Designing a minibinder against a bacterial Cu-Zn superoxide dismutase

The target is a Cu-Zn superoxide dismutase from Gammaproteobacteria, an enzyme that converts superoxide to oxygen and hydrogen peroxide. Its binding site spans several strands and their neighboring loops, which the 73-residue binder approaches mainly with its own strands.

Target sequence: MKRTLLAAIPVVVLTACGQPDVVPHETGVETFTATIVATEGNRAEGVVNFRRSGDGIVVSATIEGLEPNNRHGFHIHQFGDCTAPDATSAGGHFNPTGERHGARHDDQRHLGDLGNLEANDQGVAVLEYIDDRLSMDGAHSILGRGIIVHAQADDYETQPTGDAGGRIGCGVIGVAERN

Starting binder: MKVESYIQSEDQEVYVFKKEGIMIIKKKDGKYALLRWEKVKNKYIVRYVPDSIVDSFEEALELAKKYLEEVKK

Predicted starting complex, target first:
Amino acid sequence: MKRTLLAAIPVVVLTACGQPDVVPHETGVETFTATIVATEGNRAEGVVNFRRSGDGIVVSATIEGLEPNNRHGFHIHQFGDCTAPDATSAGGHFNPTGERHGARHDDQRHLGDLGNLEANDQGVAVLEYIDDRLSMDGAHSILGRGIIVHAQADDYETQPTGDAGGRIGCGVIGVAERN
Amino acid sequence: MKVESYIQSEDQEVYVFKKEGIMIIKKKDGKYALLRWEKVKNKYIVRYVPDSIVDSFEEALELAKKYLEEVKK
């Protein structure tokens, strides 16, 4: 029997002054964004956006400072914590469903498995695609999670990381201001 | 301060204070951290506030209030 987990949304109730009104998710938010900042000894920098589009999420990224003509693993990680110099503080791939590592279009993948960035001859990668697995709302929301650019290509098969190597860029997914 | 969004997952809680440009995240280890976002060259940057990892939501909220008090200058 499959249990429907209607998790009770906890209401954070603080004492009198400063008590917040808590809502389960931000209604009307159209875009999340993350700024990628280079980890110690690295140069990868850029911006990632996640925008609602029909039933999916448009993932768009422009990242520079990559190895020219190379591929770089691109994953959402469990924690939005880039404080460690090598970004190990972000934990492993965001994988709330307990799946195997895979490519972005595989039947089985971590929710955070976004495949590879492909750097041009200037060391710049531009990615845009529609992801039908990611969520901006609910318990599997990507808000507040980490996003990592890796030193090497994701091979799409090696568990649990795709053998993508070190973390050369890290960012935290936050709410973008609406115009 | 008003929380405008709250996301709860099995391993993380996120509290968004949109007007203030602050997020509070309860991390996997049970500690809390402040994140600030600001607009730079028409892009948003989300970064940890230095030395903002604390043991409770109340401490994180107090740090957020002190941080906001300082940036009002």

In the starting model, binder Met23, Leu35 and Trp37 rest against target Leu143, Val172 and Val175, respectively. Binder Asp11 and Lys27 form salt bridges with target Arg145 and Asp81. All structures and binding outcomes here come from computation, with no experimental measurement. Each candidate alters the best binder so far, called the parent sequence.

1. Following Q8R, the binder is predicted to bind the target more tightly. In the binder's first strand, Gln8 only grazes target Ala139, and Arg8 just brushes both Ala139 and Pro20. The binder shifts, moving its Tyr6 from target Val22 to Pro20. These light contacts do not explain the gain. Q8R enters the parent sequence.

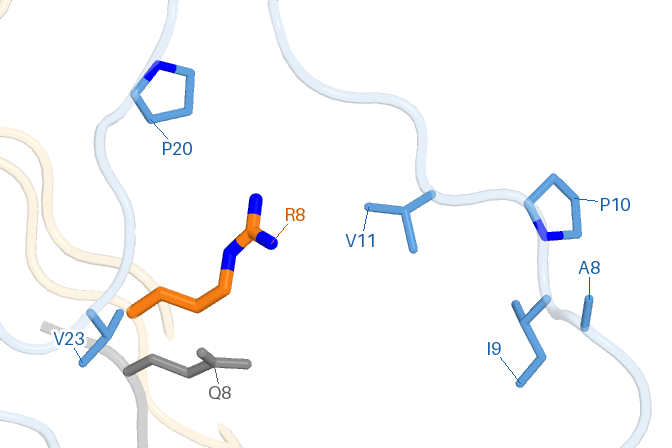
Q8R near target Pro20 and Val23, with the old side chain gray, the new one orange and target residues blue. These views use one predicted model apiece and draw its polar contacts as dashes; only those that persist from model to model count as bonds in the text.

2. Computationally, the candidate carrying K27R/L35A binds far less favorably than the parent sequence. Lys27, in the third strand, pairs with target Asp81, while Leu35, in the fourth, covers target Val172. The candidate has no reliable bound model. Arginine keeps the charge but alanine removes most of a hydrophobic side chain, so lost packing is a plausible cause, although neither change is tested alone. Both are discarded.

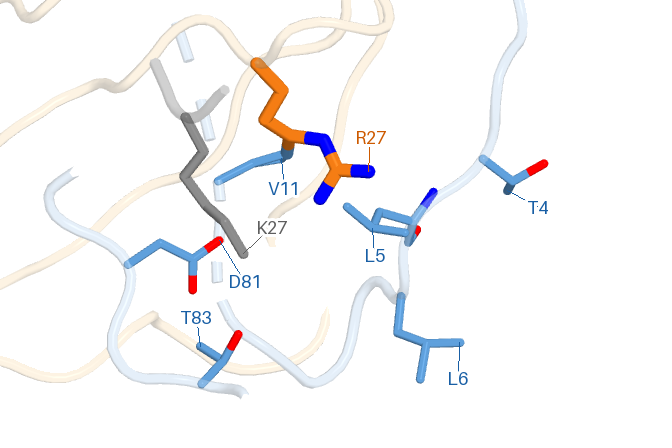
K27R with target Asp81 and Thr83.

3. Against the parent sequence, W37Y likely ties on predicted binding. Trp37, in the fourth strand, lies against target Val175 and Ala176. Tyrosine keeps the Val175 contact and touches Arg178 in place of Ala176. Either aromatic ring apparently covers the valine adequately, and Trp37 stays.

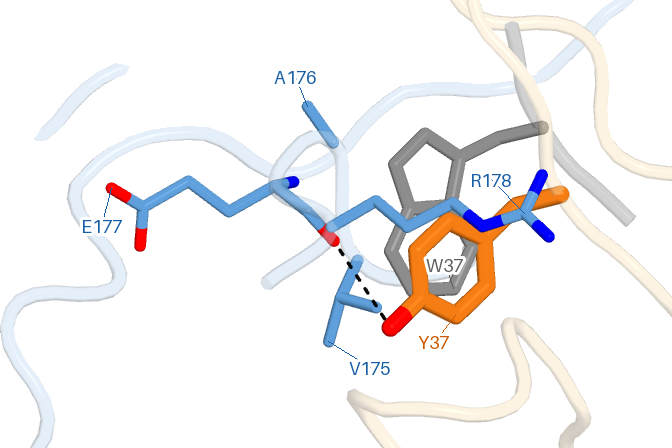
W37Y beside target Val175, Ala176 and Arg178.

4. Following D11S/Q12M/K28N, the binder is expected to bind less tightly. Its loop residue Asp11 hydrogen-bonds to target Gln78 and pairs with Arg145. Next door, Gln12 hydrogen-bonds to the backbone of target Leu143 and leans on Arg145, while Lys28 has no persistent partner. The candidate cannot be placed with confidence. Serine lacks the charge and methionine the amide that those interactions use, so either could contribute. None of the changes is kept.

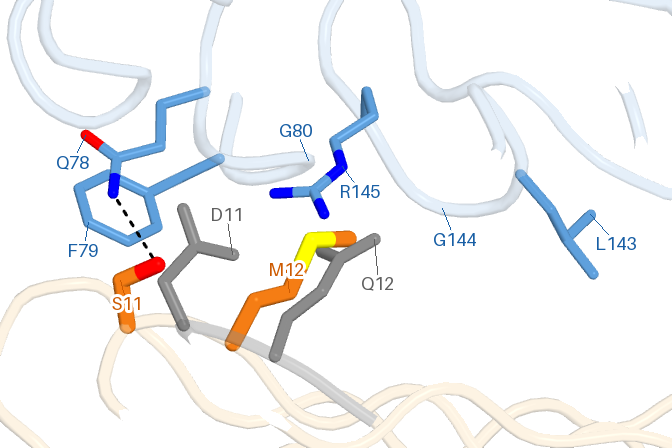
D11S and Q12M near target Gln78, Leu143 and Arg145.

5. In the calculations, the candidate carrying Y48S binds less favorably than the parent sequence. Tyr48, in the fifth strand, hydrogen-bonds to the backbone of target Gly80 and lies against Asp81 and Thr83. No dependable complex emerges with serine. It retains a hydroxyl group, but probably lacks the reach to deliver it, and it has no ring to cover the loop. Tyr48 stays.

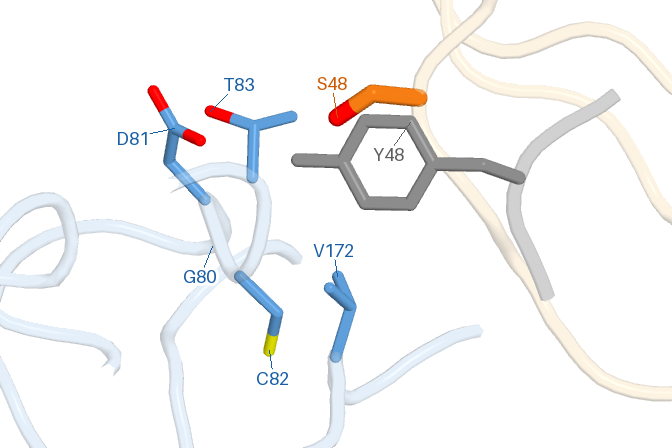
Y48S beside target Gly80, Asp81 and Thr83.

6. Against the parent sequence, D11N likely loses heavily on predicted binding, and the bound position becomes uncertain. Asparagine is about the size of aspartate and could still hydrogen-bond to target Gln78, but it cannot form a salt bridge with Arg145. This single change therefore points to the importance of the negative charge. That reading also fits candidate 4, though it leaves that candidate's milder loss unexplained. Asp11 is retained.

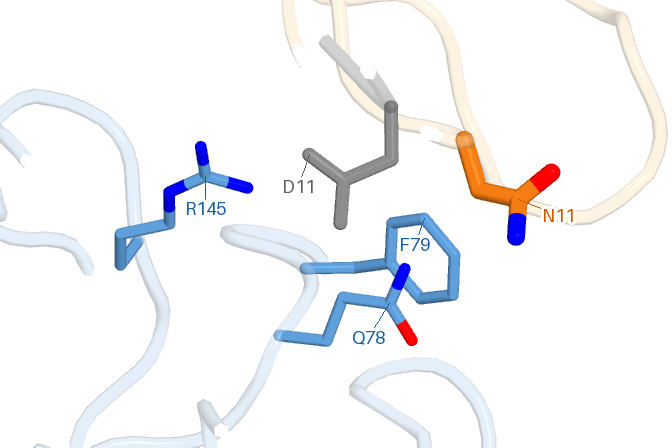
D11N with target Gln78, Phe79 and Arg145.

7. Following Y6R/I7M/Y48D, the binder is predicted to bind much less tightly. In its first strand, Tyr6 touches target Pro20, and Ile7 touches Ser141 and Leu143. The candidate has no trustworthy placement. Aspartate at position 48 gives up the ring, as serine does, and may also be repelled by target Asp81. The first-strand changes could share the blame, and all three are dropped.

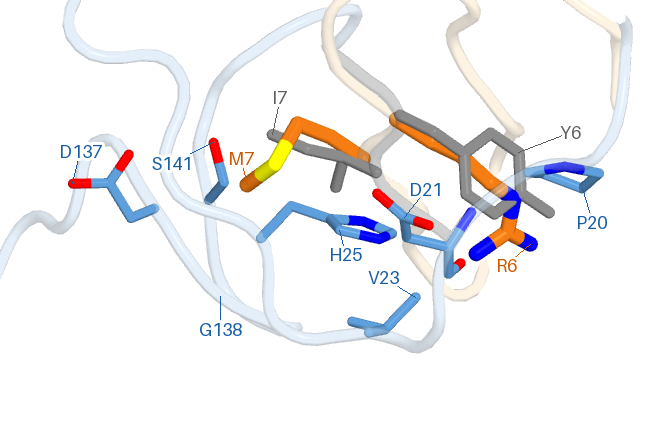
Y6R and I7M, overlaid on the parent's pose, near target Pro20 and Ser141.

8. Computationally, the candidate carrying F57Y binds comparably to the parent sequence. Phe57, in the binder's helix, touches target Leu14, whereas tyrosine finds no lasting partner. That peripheral contact seems to contribute little. The parent keeps Phe57.

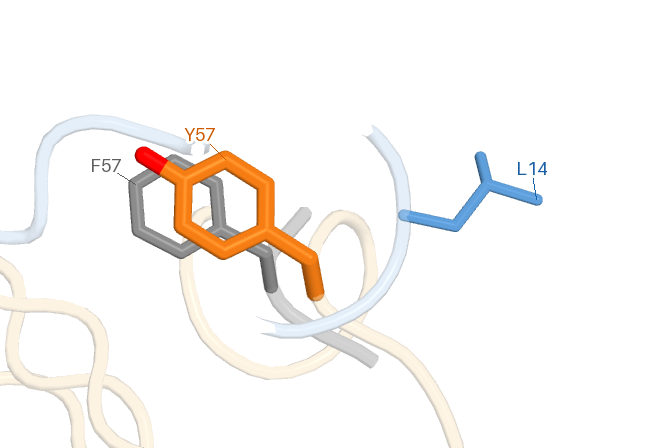
F57Y near target Leu14.

9. Against the parent sequence, S5N likely ties on predicted binding. Ser5, in the first strand, makes no consistent contact, and the longer asparagine reaches target Thr27. An added contact need not bring a benefit, and the change is not adopted.

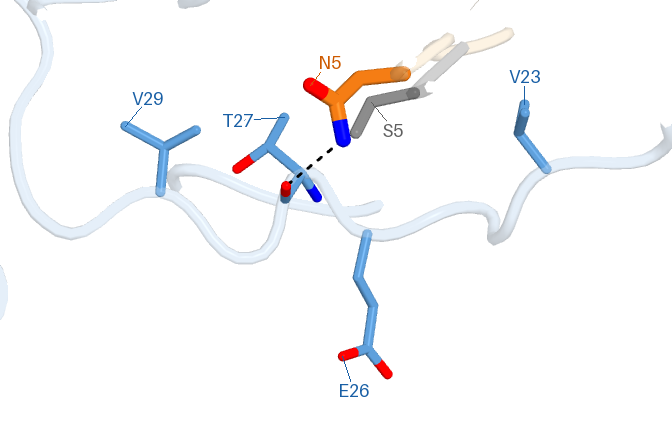
S5N near target Glu26, Thr27 and Val29.

10. Following K18R/K27M/L35I, the binder is expected to bind much more tightly. Loop residue Lys18 only skims the target, whereas arginine hydrogen-bonds to the backbone of Thr27, touches Val29 and pairs with Glu177. Met27 trades the salt bridge with target Asp81 for packing against it, and Ile35 still covers target Val172. Nearby, binder Ile25 gains contact with target Gly80, and the backbone of binder Lys28 hydrogen-bonds to target Asp81. Binder Gln12 moves its hydrogen bond to the backbone of target Gly144, while contacts with target Thr35 and Thr83 lapse. A better fit against the Asp81 loop may contribute, but no single change can be credited. All three enter the parent sequence.

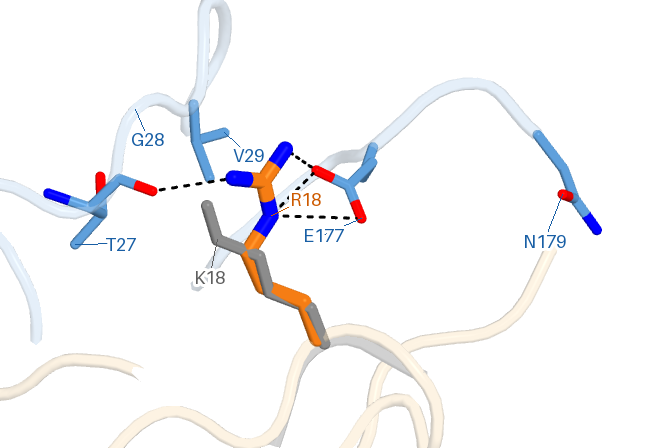
K18R with target Thr27, Val29 and Glu177.

11. In the calculations, the candidate carrying S5V/I35F binds far less favorably than the parent sequence. Val5 rests on target Thr27, which serine only grazes, and Phe35 touches target Gly80 as well as Val172. The binder shifts: its Asp11 no longer packs against target Gln78, and its Gln12 bond returns from target Gly144 to Leu143. The bulky ring may be displacing the binder, although valine could also matter. Neither change is kept.

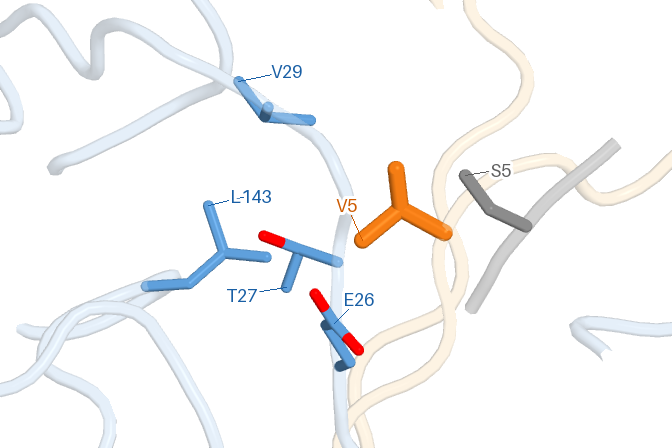
S5V near target Glu26, Thr27 and Val29.

12. Against the parent sequence, I35F/Y44W likely loses by a wide margin on predicted binding. Tyr44, in the fifth strand, lies against target Ala176 and Glu177 and hydrogen-bonds to the backbone of Arg178. Tryptophan is larger and lacks the hydroxyl group, and the candidate yields no convincing complex. A second large loss involving Phe35 strengthens the suspicion of crowding at target Val172, without isolating it. The parent is unchanged.

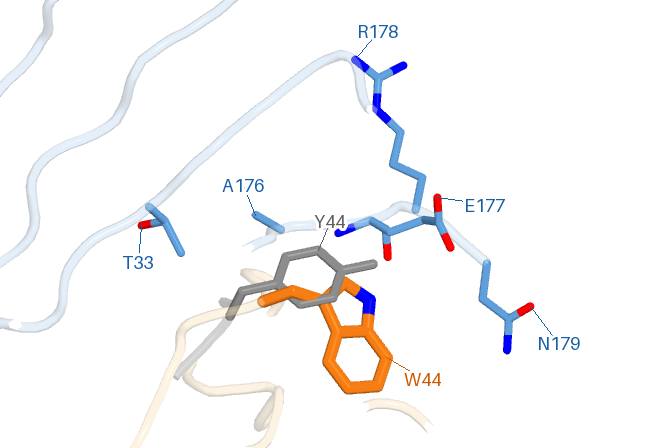
Y44W, overlaid on the parent's pose, beside target Ala176, Glu177 and Arg178.

13. Following Q12M/K28D/Y48V, the binder is predicted to bind far less tightly, with no well-defined position on the target. In the parent, Gln12 hydrogen-bonds to the backbone of target Gly144, and Tyr48 to that of Gly80 and Cys82. Methionine and valine side chains cannot replace these bonds. Lys28 now lies against target Phe79, Asp81 and Ser89, so aspartate there could bring like charges together. Any of these effects could be responsible, and the candidate is set aside.

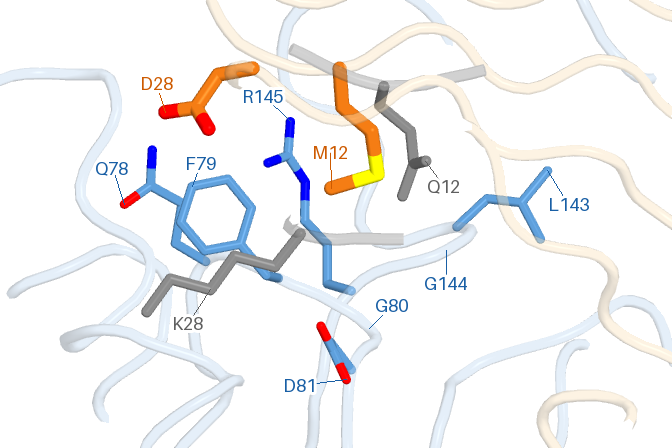
Q12M and K28D near target Phe79, Asp81, Gly144 and Arg145.

14. Computationally, the candidate carrying W37Q binds less favorably than the parent sequence. Glutamine still touches target Val175 and adds hydrogen bonds to the backbone of Val175 and Glu177. Elsewhere, binder Ser9 loses its contacts with target Ala139 and Arg145. Since tyrosine is tolerated at position 37 in an earlier parent, a broad aromatic face seems more valuable than these new bonds. Trp37 stays.

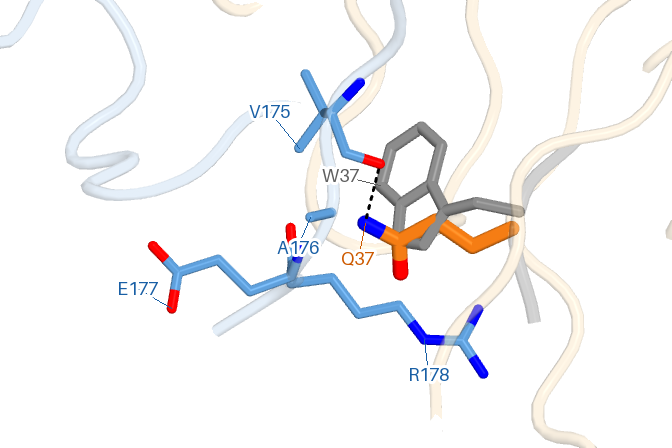
W37Q beside target Val175, Ala176 and Glu177.

15. Against the parent sequence, R18K/K28H likely wins on predicted binding. The restored Lys18 only brushes target Val29 and Glu177, giving up arginine's hydrogen bond and salt bridge. His28 keeps the contacts with target Phe79 and Ser89 and the backbone bond to Asp81, and adds a side-chain hydrogen bond to Asp81. Histidine plausibly supplies the gain, though it is not tested alone. Binder Ser9 again loses its contacts, suggesting that they are dispensable. Both changes are kept.

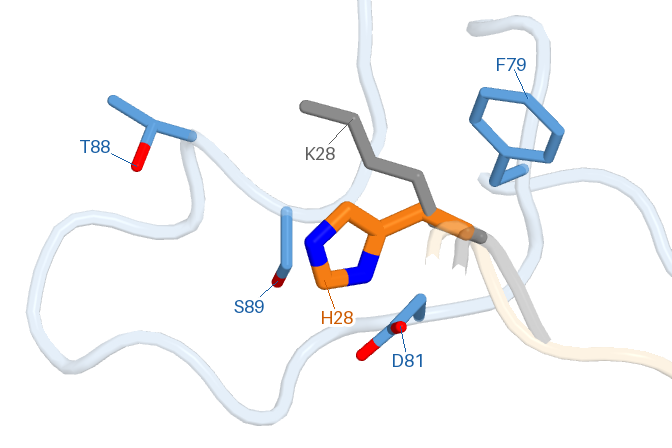
K28H with target Phe79, Asp81 and Ser89.

Candidate 15 is the best design overall. It differs from the start by Q8R/K27M/K28H/L35I, is predicted to bind far better, and has a confidently modelled interface.

Final binder: MKVESYIRSEDQEVYVFKKEGIMIIKMHDGKYALIRWEKVKNKYIVRYVPDSIVDSFEEALELAKKYLEEVKK

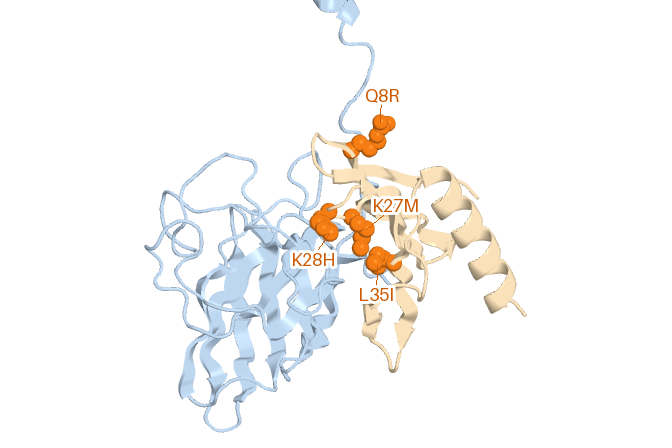
The final complex, with the target pale blue, the binder pale orange and side chains that differ from the start as orange spheres.

For this target, the predictions favor polar anchors around a hydrophobic center. The clearest anchors are a negative charge at binder position 11, facing target Arg145, and tyrosine at position 48, reaching the backbone of target Gly80 and Cys82. Binder Gln12, bonded to target Gly144, and Met27 and His28, against the Asp81 loop, also appear suitable, though the evidence comes from combined changes. In the center, the models favor a medium aliphatic side chain at position 35 over target Val172 and an aromatic ring at position 37 over target Val175. Binder Ile7, Val14 and Met23 cover target Leu143.

The predictions argue against neutralizing Asp11, shortening Tyr48 or replacing the ring at position 37 with an amide. More tentatively, they disfavor alanine or phenylalanine at position 35 and additional acidic residues near target Asp81, which already lies close to binder Asp29.